Nanobody Variants Against Aspartate Racemase

The target, aspartate racemase: MKTIGILGGMSAASTQIYYRHLCLLTRQRLGGLHSPSLLIRSLDFAAIEALQAADAWAEAGRILNAEARALERGGADLLVLATNTMHREAEAMMQGVRLPLVHIADATAEAVVKGGCRRPGLMATGFTMAEGGFYVGRLRGRGLEVVVPEEGDRTETHRIIYEELCKEVVTEESRGKYEAIARRLVERGADCLILGCTEVGMLLDQGNVEVPVFDTTFVHCEAALAMALAGA

The starting nanobody, numbered sequentially along its chain: ELQLVESGGGLVQAGGSLTVSCAASGDIRRILIMGWSRQAPGKERELVAEIKSYGVTLYADTVKGRFTISRDNAKNTLYLQMNSLKPEDTAMYYCAANTLPRRELTLHWGQGTQVTVSG

Here is the predicted structure of the unmutated complex.
Amino acid sequence: MKTIGILGGMSAASTQIYYRHLCLLTRQRLGGLHSPSLLIRSLDFAAIEALQAADAWAEAGRILNAEARALERGGADLLVLATNTMHREAEAMMQGVRLPLVHIADATAEAVVKGGCRRPGLMATGFTMAEGGFYVGRLRGRGLEVVVPEEGDRTETHRIIYEELCKEVVTEESRGKYEAIARRLVERGADCLILGCTEVGMLLDQGNVEVPVFDTTFVHCEAALAMALAGA
Amino acid sequence: ELQLVESGGGLVQAGGSLTVSCAASGDIRRILIMGWSRQAPGKERELVAEIKSYGVTLYADTVKGRFTISRDNAKNTLYLQMNSLKPEDTAMYYCAANTLPRRELTLHWGQGTQVTVSG
């Protein structure tokens, strides 16, 4: 089993979900007392969030690069960046790093295509949903017809994430709003729904969405484990 | 409250065929993966086959070409068609499901059904 190097802490809650998913999936695949071989670098999110807020993406990329090199030196065989948003800096992160990166958008695109879908609706942060942005562009480069919410719905999706869900405030009113946004994506031709951050998954899952749901964190963990077990 | 109930186990002669099934009830809409694992006496439980909610399948090398996993979504039932059975296929066969309610990946197991291959 190859060692998975996880660069996380963005957020810590998201990284805990990665750990939990990888442990459960590894035990399911290998049985017994098997657990994944992991190196986890969990950054202080306050420092990274300050860089995001200051639009200091070049500096964030340099930090991620330094941490990716440290994971490589530490014996990781592949890298996982445990966040959608910071994949904006994936190229900078991997500068001079010889390990493969399991890119979250690539893993998601593969799952969507294998699931027979072609027009994913995307619900995520405004950074991730941006038309022509790094995430939407990467999915489209993989041949998918990504449907993002219309402007008002994008604003509301983002607002609920930052004003409510990041603070662990979960309301039925906001769940209803997210269900309506998802329905409008389907009305506009989406044949599945991508949950592009862990916060959206607090309100939506397959239980309240009529089309296939692709949780990017789950799909990312599956892809990482598949690579870690390849040639074993 | 997802519940998984296996059936269809039994005694079969080497070279024979058997179908086991798993009826799912309760929180079935949240199932992401269903699968079969088996455990022979004195051995670790091992994955046999799995099927994702979107239809993609995975098989253990030891059963590829002989076993077929399928899911009837209308009946919420998982099947494992086992052909060309060998004595080493003798095991307790367990149905498993992964669900993701509110981002909490959870693994559920059935009680198992015994498959015994003689000869």

All structures and binding effects here are model predictions, and experiments might show something different.

What happens when the starting nanobody, our first parent, takes L100→Y + L105→N in CDR3?

Result: The mutant is predicted to bind far more weakly. In the parent, L100 rests against target D215, and L105 nestles among target H21, L24, L25 and F218. The mutant cannot be placed reliably. Polar asparagine probably suits that largely hydrophobic patch poorly, though the bulkier tyrosine could also be responsible.

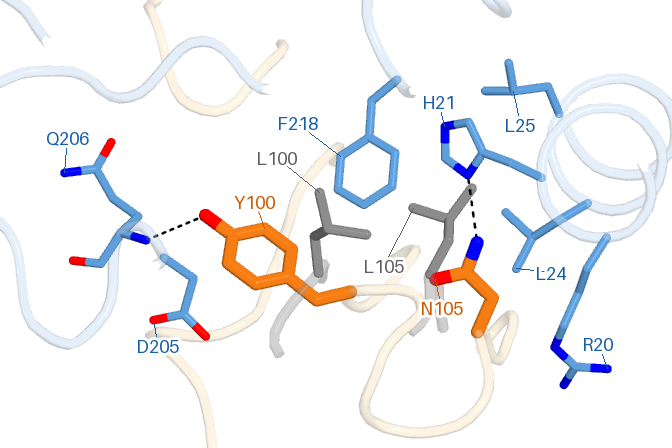
L100→Y + L105→N near target H21, L24, L25 and F218, with old side chains gray, new ones orange and target residues blue. Each close-up shows one of several predicted models, with close polar atoms joined by dashes; the discussion ignores those that don't recur across predictions.

How does the parent respond to R29→K + L32→Q in CDR1?

Result: Predicted binding is tighter, and this mutant becomes the parent. Binder R29 hydrogen-bonds to the backbone of target G207, whereas K29 only grazes target Q206 and G207. Q32 lies against target F218, as the leucine does. Elsewhere, binder L100 gains contact with F218, binder R103 hydrogen-bonds to the target T198 backbone, and two like-charge pairings disappear. These indirect changes may explain the gain, which cannot be assigned to either replacement alone.

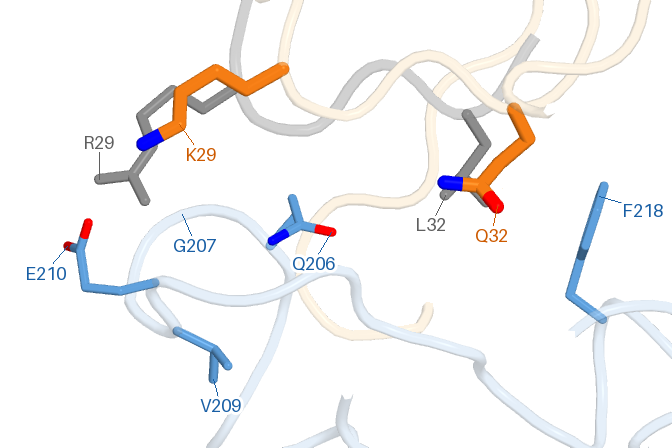
R29→K + L32→Q with target Q206, G207 and F218.

What about Y54→G + N98→D, in CDR2 and CDR3?

Result: The pair is expected to bind much more weakly. The parent's Y54 covers target A111, K114, G115 and F214, while its N98 hydrogen-bonds to target Q28. No dependable pose emerges for the mutant. Losing the broad aromatic ring, turning a neutral amide into an acid, or both could be costly.

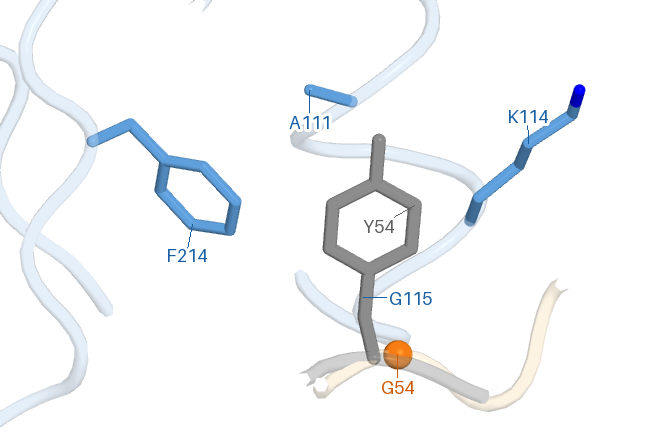
Y54→G, laid onto the parent's pose, beside target A111, K114, G115 and F214.

Back in CDR1, what does I28→V + R30→Q do?

Result: This mutant is predicted to bind more tightly and is carried forward as the parent. Binder position 28 makes no lasting target contact with either side chain. At position 30, a salt bridge to target D205 gives way to a hydrogen bond. A positive charge there seems dispensable, but the contacts do not explain the improvement.

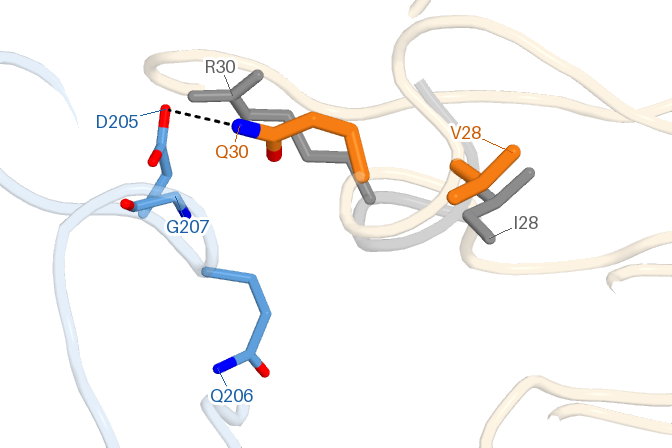
I28→V + R30→Q with target D205, Q206 and G207.

How does an aromatic ring fare in CDR3, with N98→Y?

Result: Modelled binding is weaker. Asparagine hydrogen-bonds to target Q28, whereas tyrosine bonds to the target L24 backbone and presses against L25 and Q28. Binder S37 gains a hydrogen bond to Q28, but binder L107 loses touch with it. The ring may disturb its neighbours more than its new contacts repay.

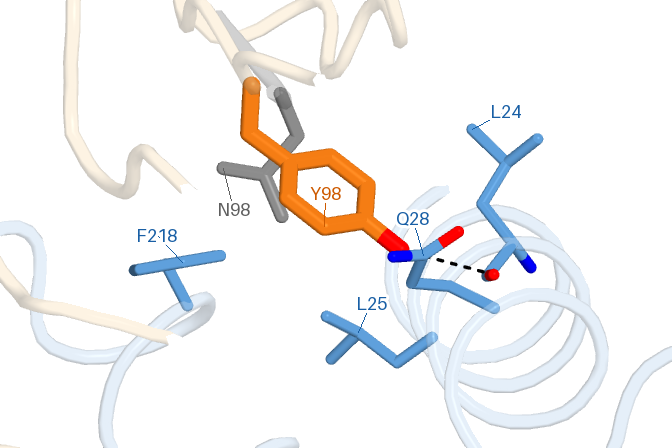
N98→Y among target L24, L25, Q28 and F218.

And a smaller residue at the same position, N98→S?

Result: Predicted binding is about the same, so the parent keeps N98. Serine gives up the hydrogen bond and only brushes target Q28, suggesting that this bond contributes little. Tyrosine's trouble is therefore more likely its bulk.

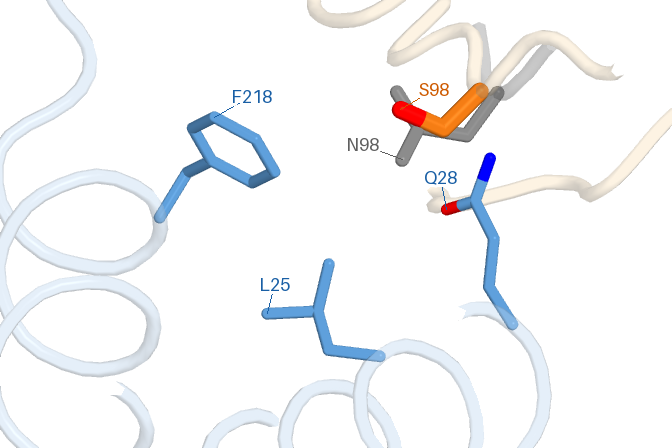
N98→S beside target L25, Q28 and F218.

What follows from L100→G, two residues further along CDR3?

Result: The mutant is computed to bind far more weakly. The parent's leucine lies against target D215 and F218, and the glycine version has no trustworthy pose. This single replacement shows that the position matters, probably because leucine both fills space at the interface and restrains the loop.

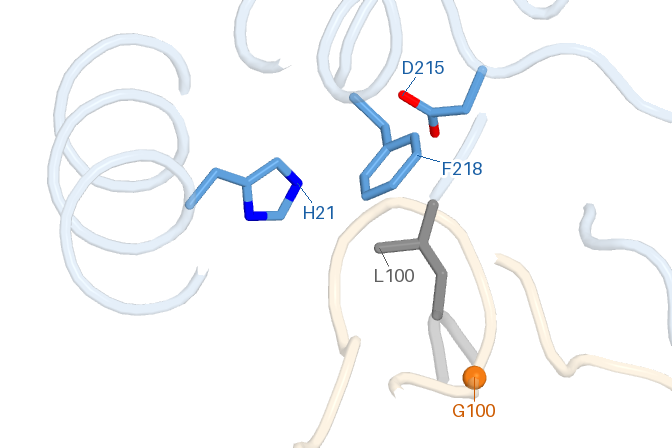
L100→G, laid onto the parent's pose, near target H21, D215 and F218.

What if CDR3 trades a charge for a hydrophobic side chain, with R103→I?

Result: Much weaker binding is predicted. The arginine reaches along target I17, G201 and M202 and hydrogen-bonds to the T198 backbone. The mutant cannot be positioned with confidence. Shorter, branched isoleucine presumably lacks the reach, and its side chain cannot donate a hydrogen bond.

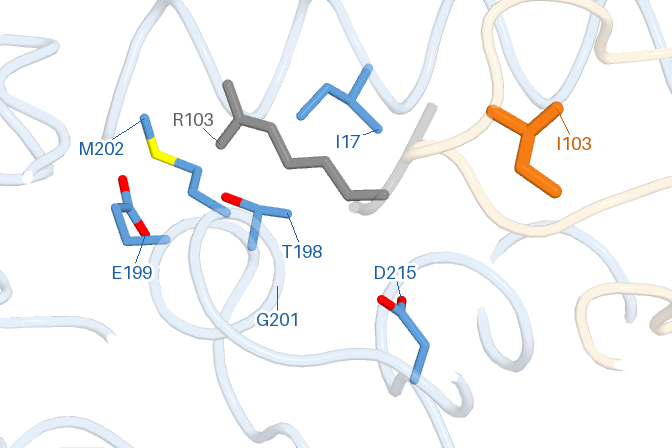
R103→I, laid onto the parent's pose, with target I17, T198, G201 and M202.

How does N98→G + R102→I, also in CDR3, compare with the parent?

Result: It is expected to bind far more weakly, and its placement is uncertain. In the parent, N98 bonds to target Q28, while R102 sits near the like-charged target R175 and uses its backbone to hydrogen-bond to target D205. Removing that repulsion looks attractive, but flexible glycine or branched isoleucine may alter the loop's shape.

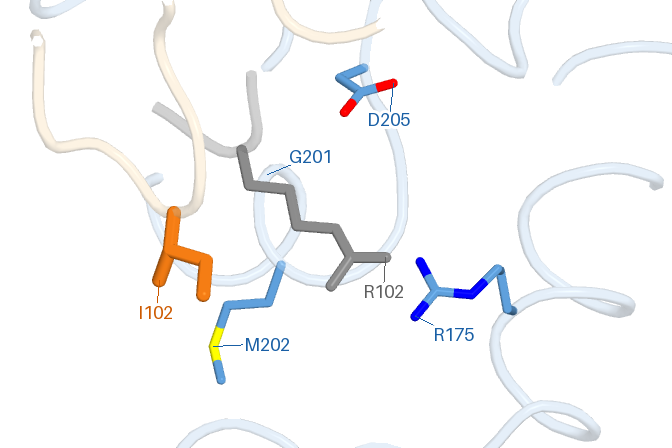
R102→I near target R175, G201, M202 and D205.

What is the effect of replacing the CDR3 proline, P101→R?

Result: The mutant is predicted to bind more tightly and takes over as parent. Both side chains merely skim target D205, so the benefit appears indirect. Binder R103 now packs against target T198 and forms a backbone-to-backbone hydrogen bond with G201, and the binder I33 backbone bonds to target Q28. The hydrogen bonds from binder Q30 to D205 and from R103 to T198 are lost. Removing proline's constraint may let the loop settle more comfortably.

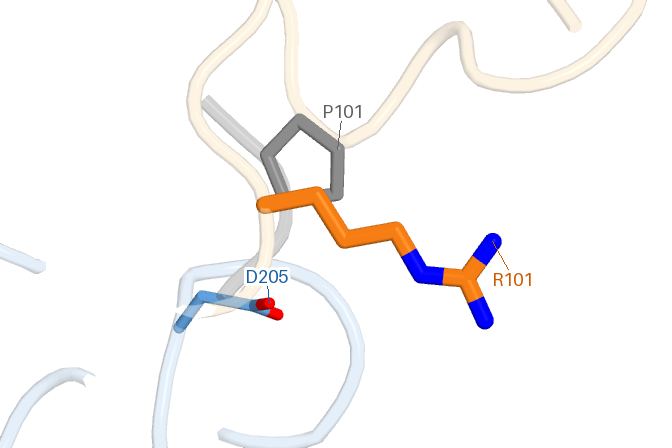
P101→R beside target D205.

Further along the loop, what comes of E104→P + L105→D?

Result: Computed binding is far weaker, with no reliable pose. The parent's E104 hardly meets target R20, but its L105 occupies the patch of target H21, L24, L25 and F218. Burying an aspartate there is probably expensive, and proline may also strain the backbone.

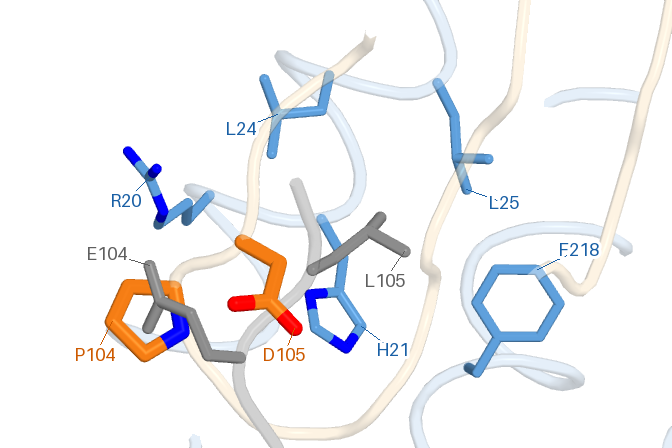
E104→P + L105→D, laid onto the parent's pose, with target R20, H21, L24, L25 and F218.

Where does the CDR3 pair R103→Q + L107→K stand?

Result: It is modelled to bind more weakly. Q103 hydrogen-bonds to target D215 and the T198 backbone, but lacks arginine's contact with M202 and the backbone bond to G201. K107 hydrogen-bonds to target Q28 but loses leucine's contact with R27. Binder I33 also loses its bond to Q28. The new polar contacts apparently fail to cover these losses.

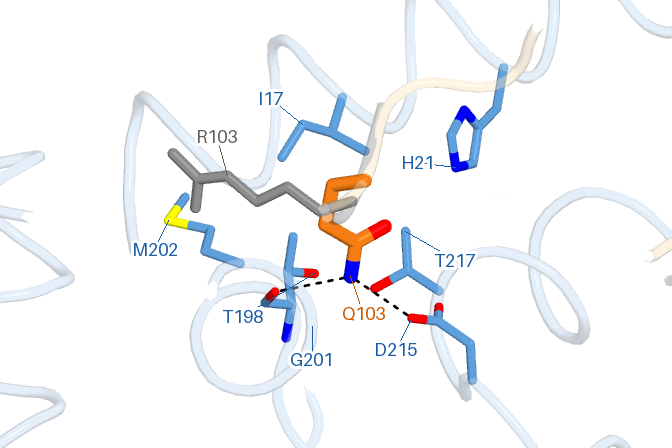
R103→Q among target I17, T198, G201, M202 and D215.

What happens with E50→W + L107→Q, in CDR2 and CDR3?

Result: The mutant is predicted to bind much more weakly. Binder E50 forms a salt bridge with target R29, whereas tryptophan leans on target Q28 instead. Position 107 moves from target R27 and Q28 to L24, and binder I33 and N98 each lose an interaction with Q28. The missing salt bridge is a plausible cause, though neither replacement is tested alone.

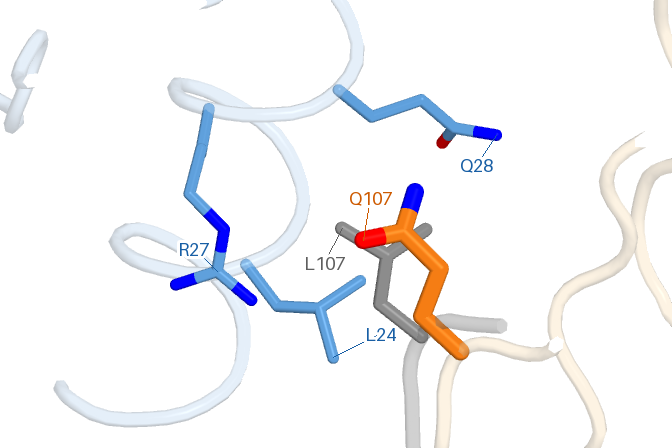
L107→Q beside target L24, R27 and Q28.

Suppose CDR2 gives up a tyrosine and CDR3 receives one, in Y54→G + R103→Y?

Result: Far weaker binding is expected. Binder Y54 spans target K114, G115 and F214, while glycine scarcely reaches K114. Y103 retains contact with target I17, G201 and M202, but loses T198 and the backbone bond to G201. Both sites lose contacts, so both may contribute.

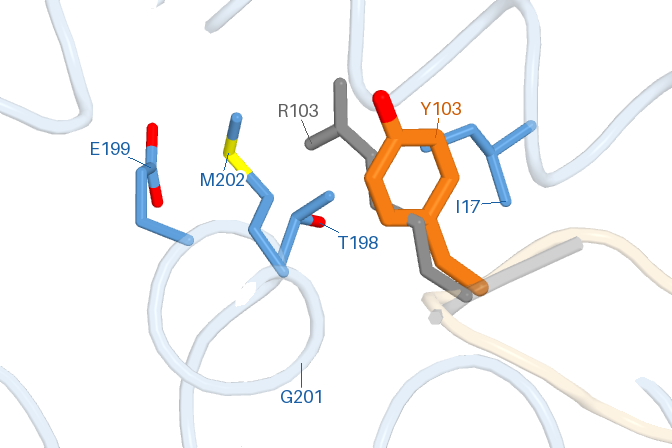
R103→Y with target I17, T198, G201 and M202.

How does Y54→N + L105→F, in the same two loops, perform?

Result: Predicted binding is much weaker, and the pose shifts. N54 leaves target K114 and G115, touching P212 and F214 and bonding to the V213 backbone. F105 keeps target H21 and F218 but loses L24 and L25, while binder Q32 and I33 come away from F218. Phenylalanine may fit leucine's space poorly, or asparagine may be too small to stand in for tyrosine.

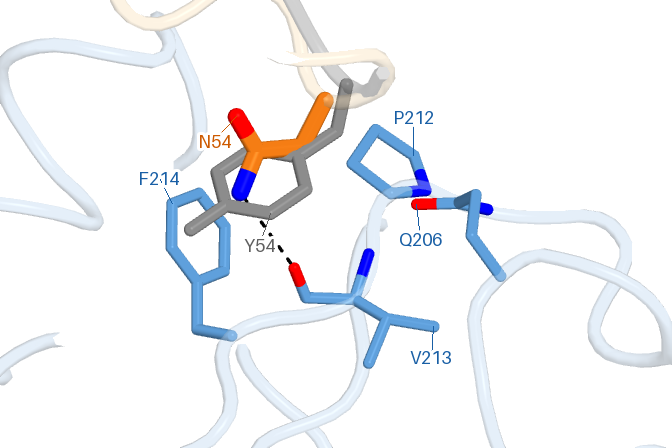
Y54→N, with the parent laid onto the new pose, near target P212, V213 and F214.

The best design in the series carries I28→V + R29→K + R30→Q + L32→Q + P101→R. Its interface is modelled with confidence, and it is predicted to bind far more tightly than the starting nanobody.

Its sequence: ELQLVESGGGLVQAGGSLTVSCAASGDVKQIQIMGWSRQAPGKERELVAEIKSYGVTLYADTVKGRFTISRDNAKNTLYLQMNSLKPEDTAMYYCAANTLRRRELTLHWGQGTQVTVSG

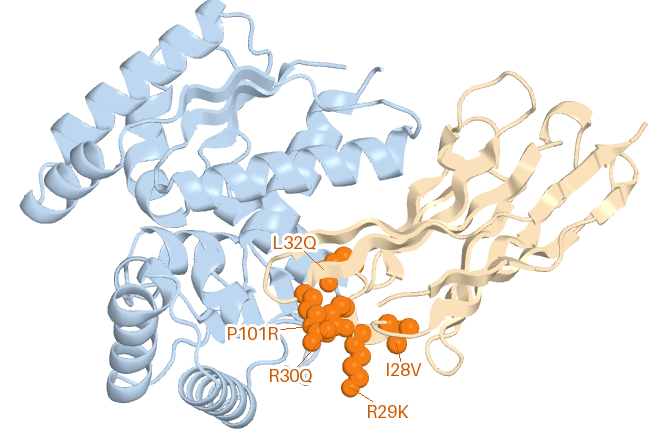
The whole final complex, with the target pale blue, the binder pale orange and side chains that differ from the start as orange spheres.

Against this target, the predictions favor leucine at binder positions 100 and 105, which join Q32 and I33 around target F218, with L105 also reaching H21, L24 and L25. They favor a long arginine at 103 beside target I17, T198, G201 and M202, and a tyrosine at 54 across target K114, G115 and F214. The best design also keeps salt bridges from binder E50 to target R29 and from binder K52 to target E222, plus binder L107 against target R27 and Q28. Single replacements support the choices at 100 and 103, while those at 50, 54, 105 and 107 rest on pairs, and 52 is untested.

Predicted gains come from CDR1 and from arginine in place of proline at 101, while position 98 accepts either small, polar asparagine or serine. The predictions argue against a bulky ring at 98, glycine at 100 and isoleucine at 103. With less certainty, they also discourage shrinking 54, putting a polar side chain at 105 or removing the acid at 50.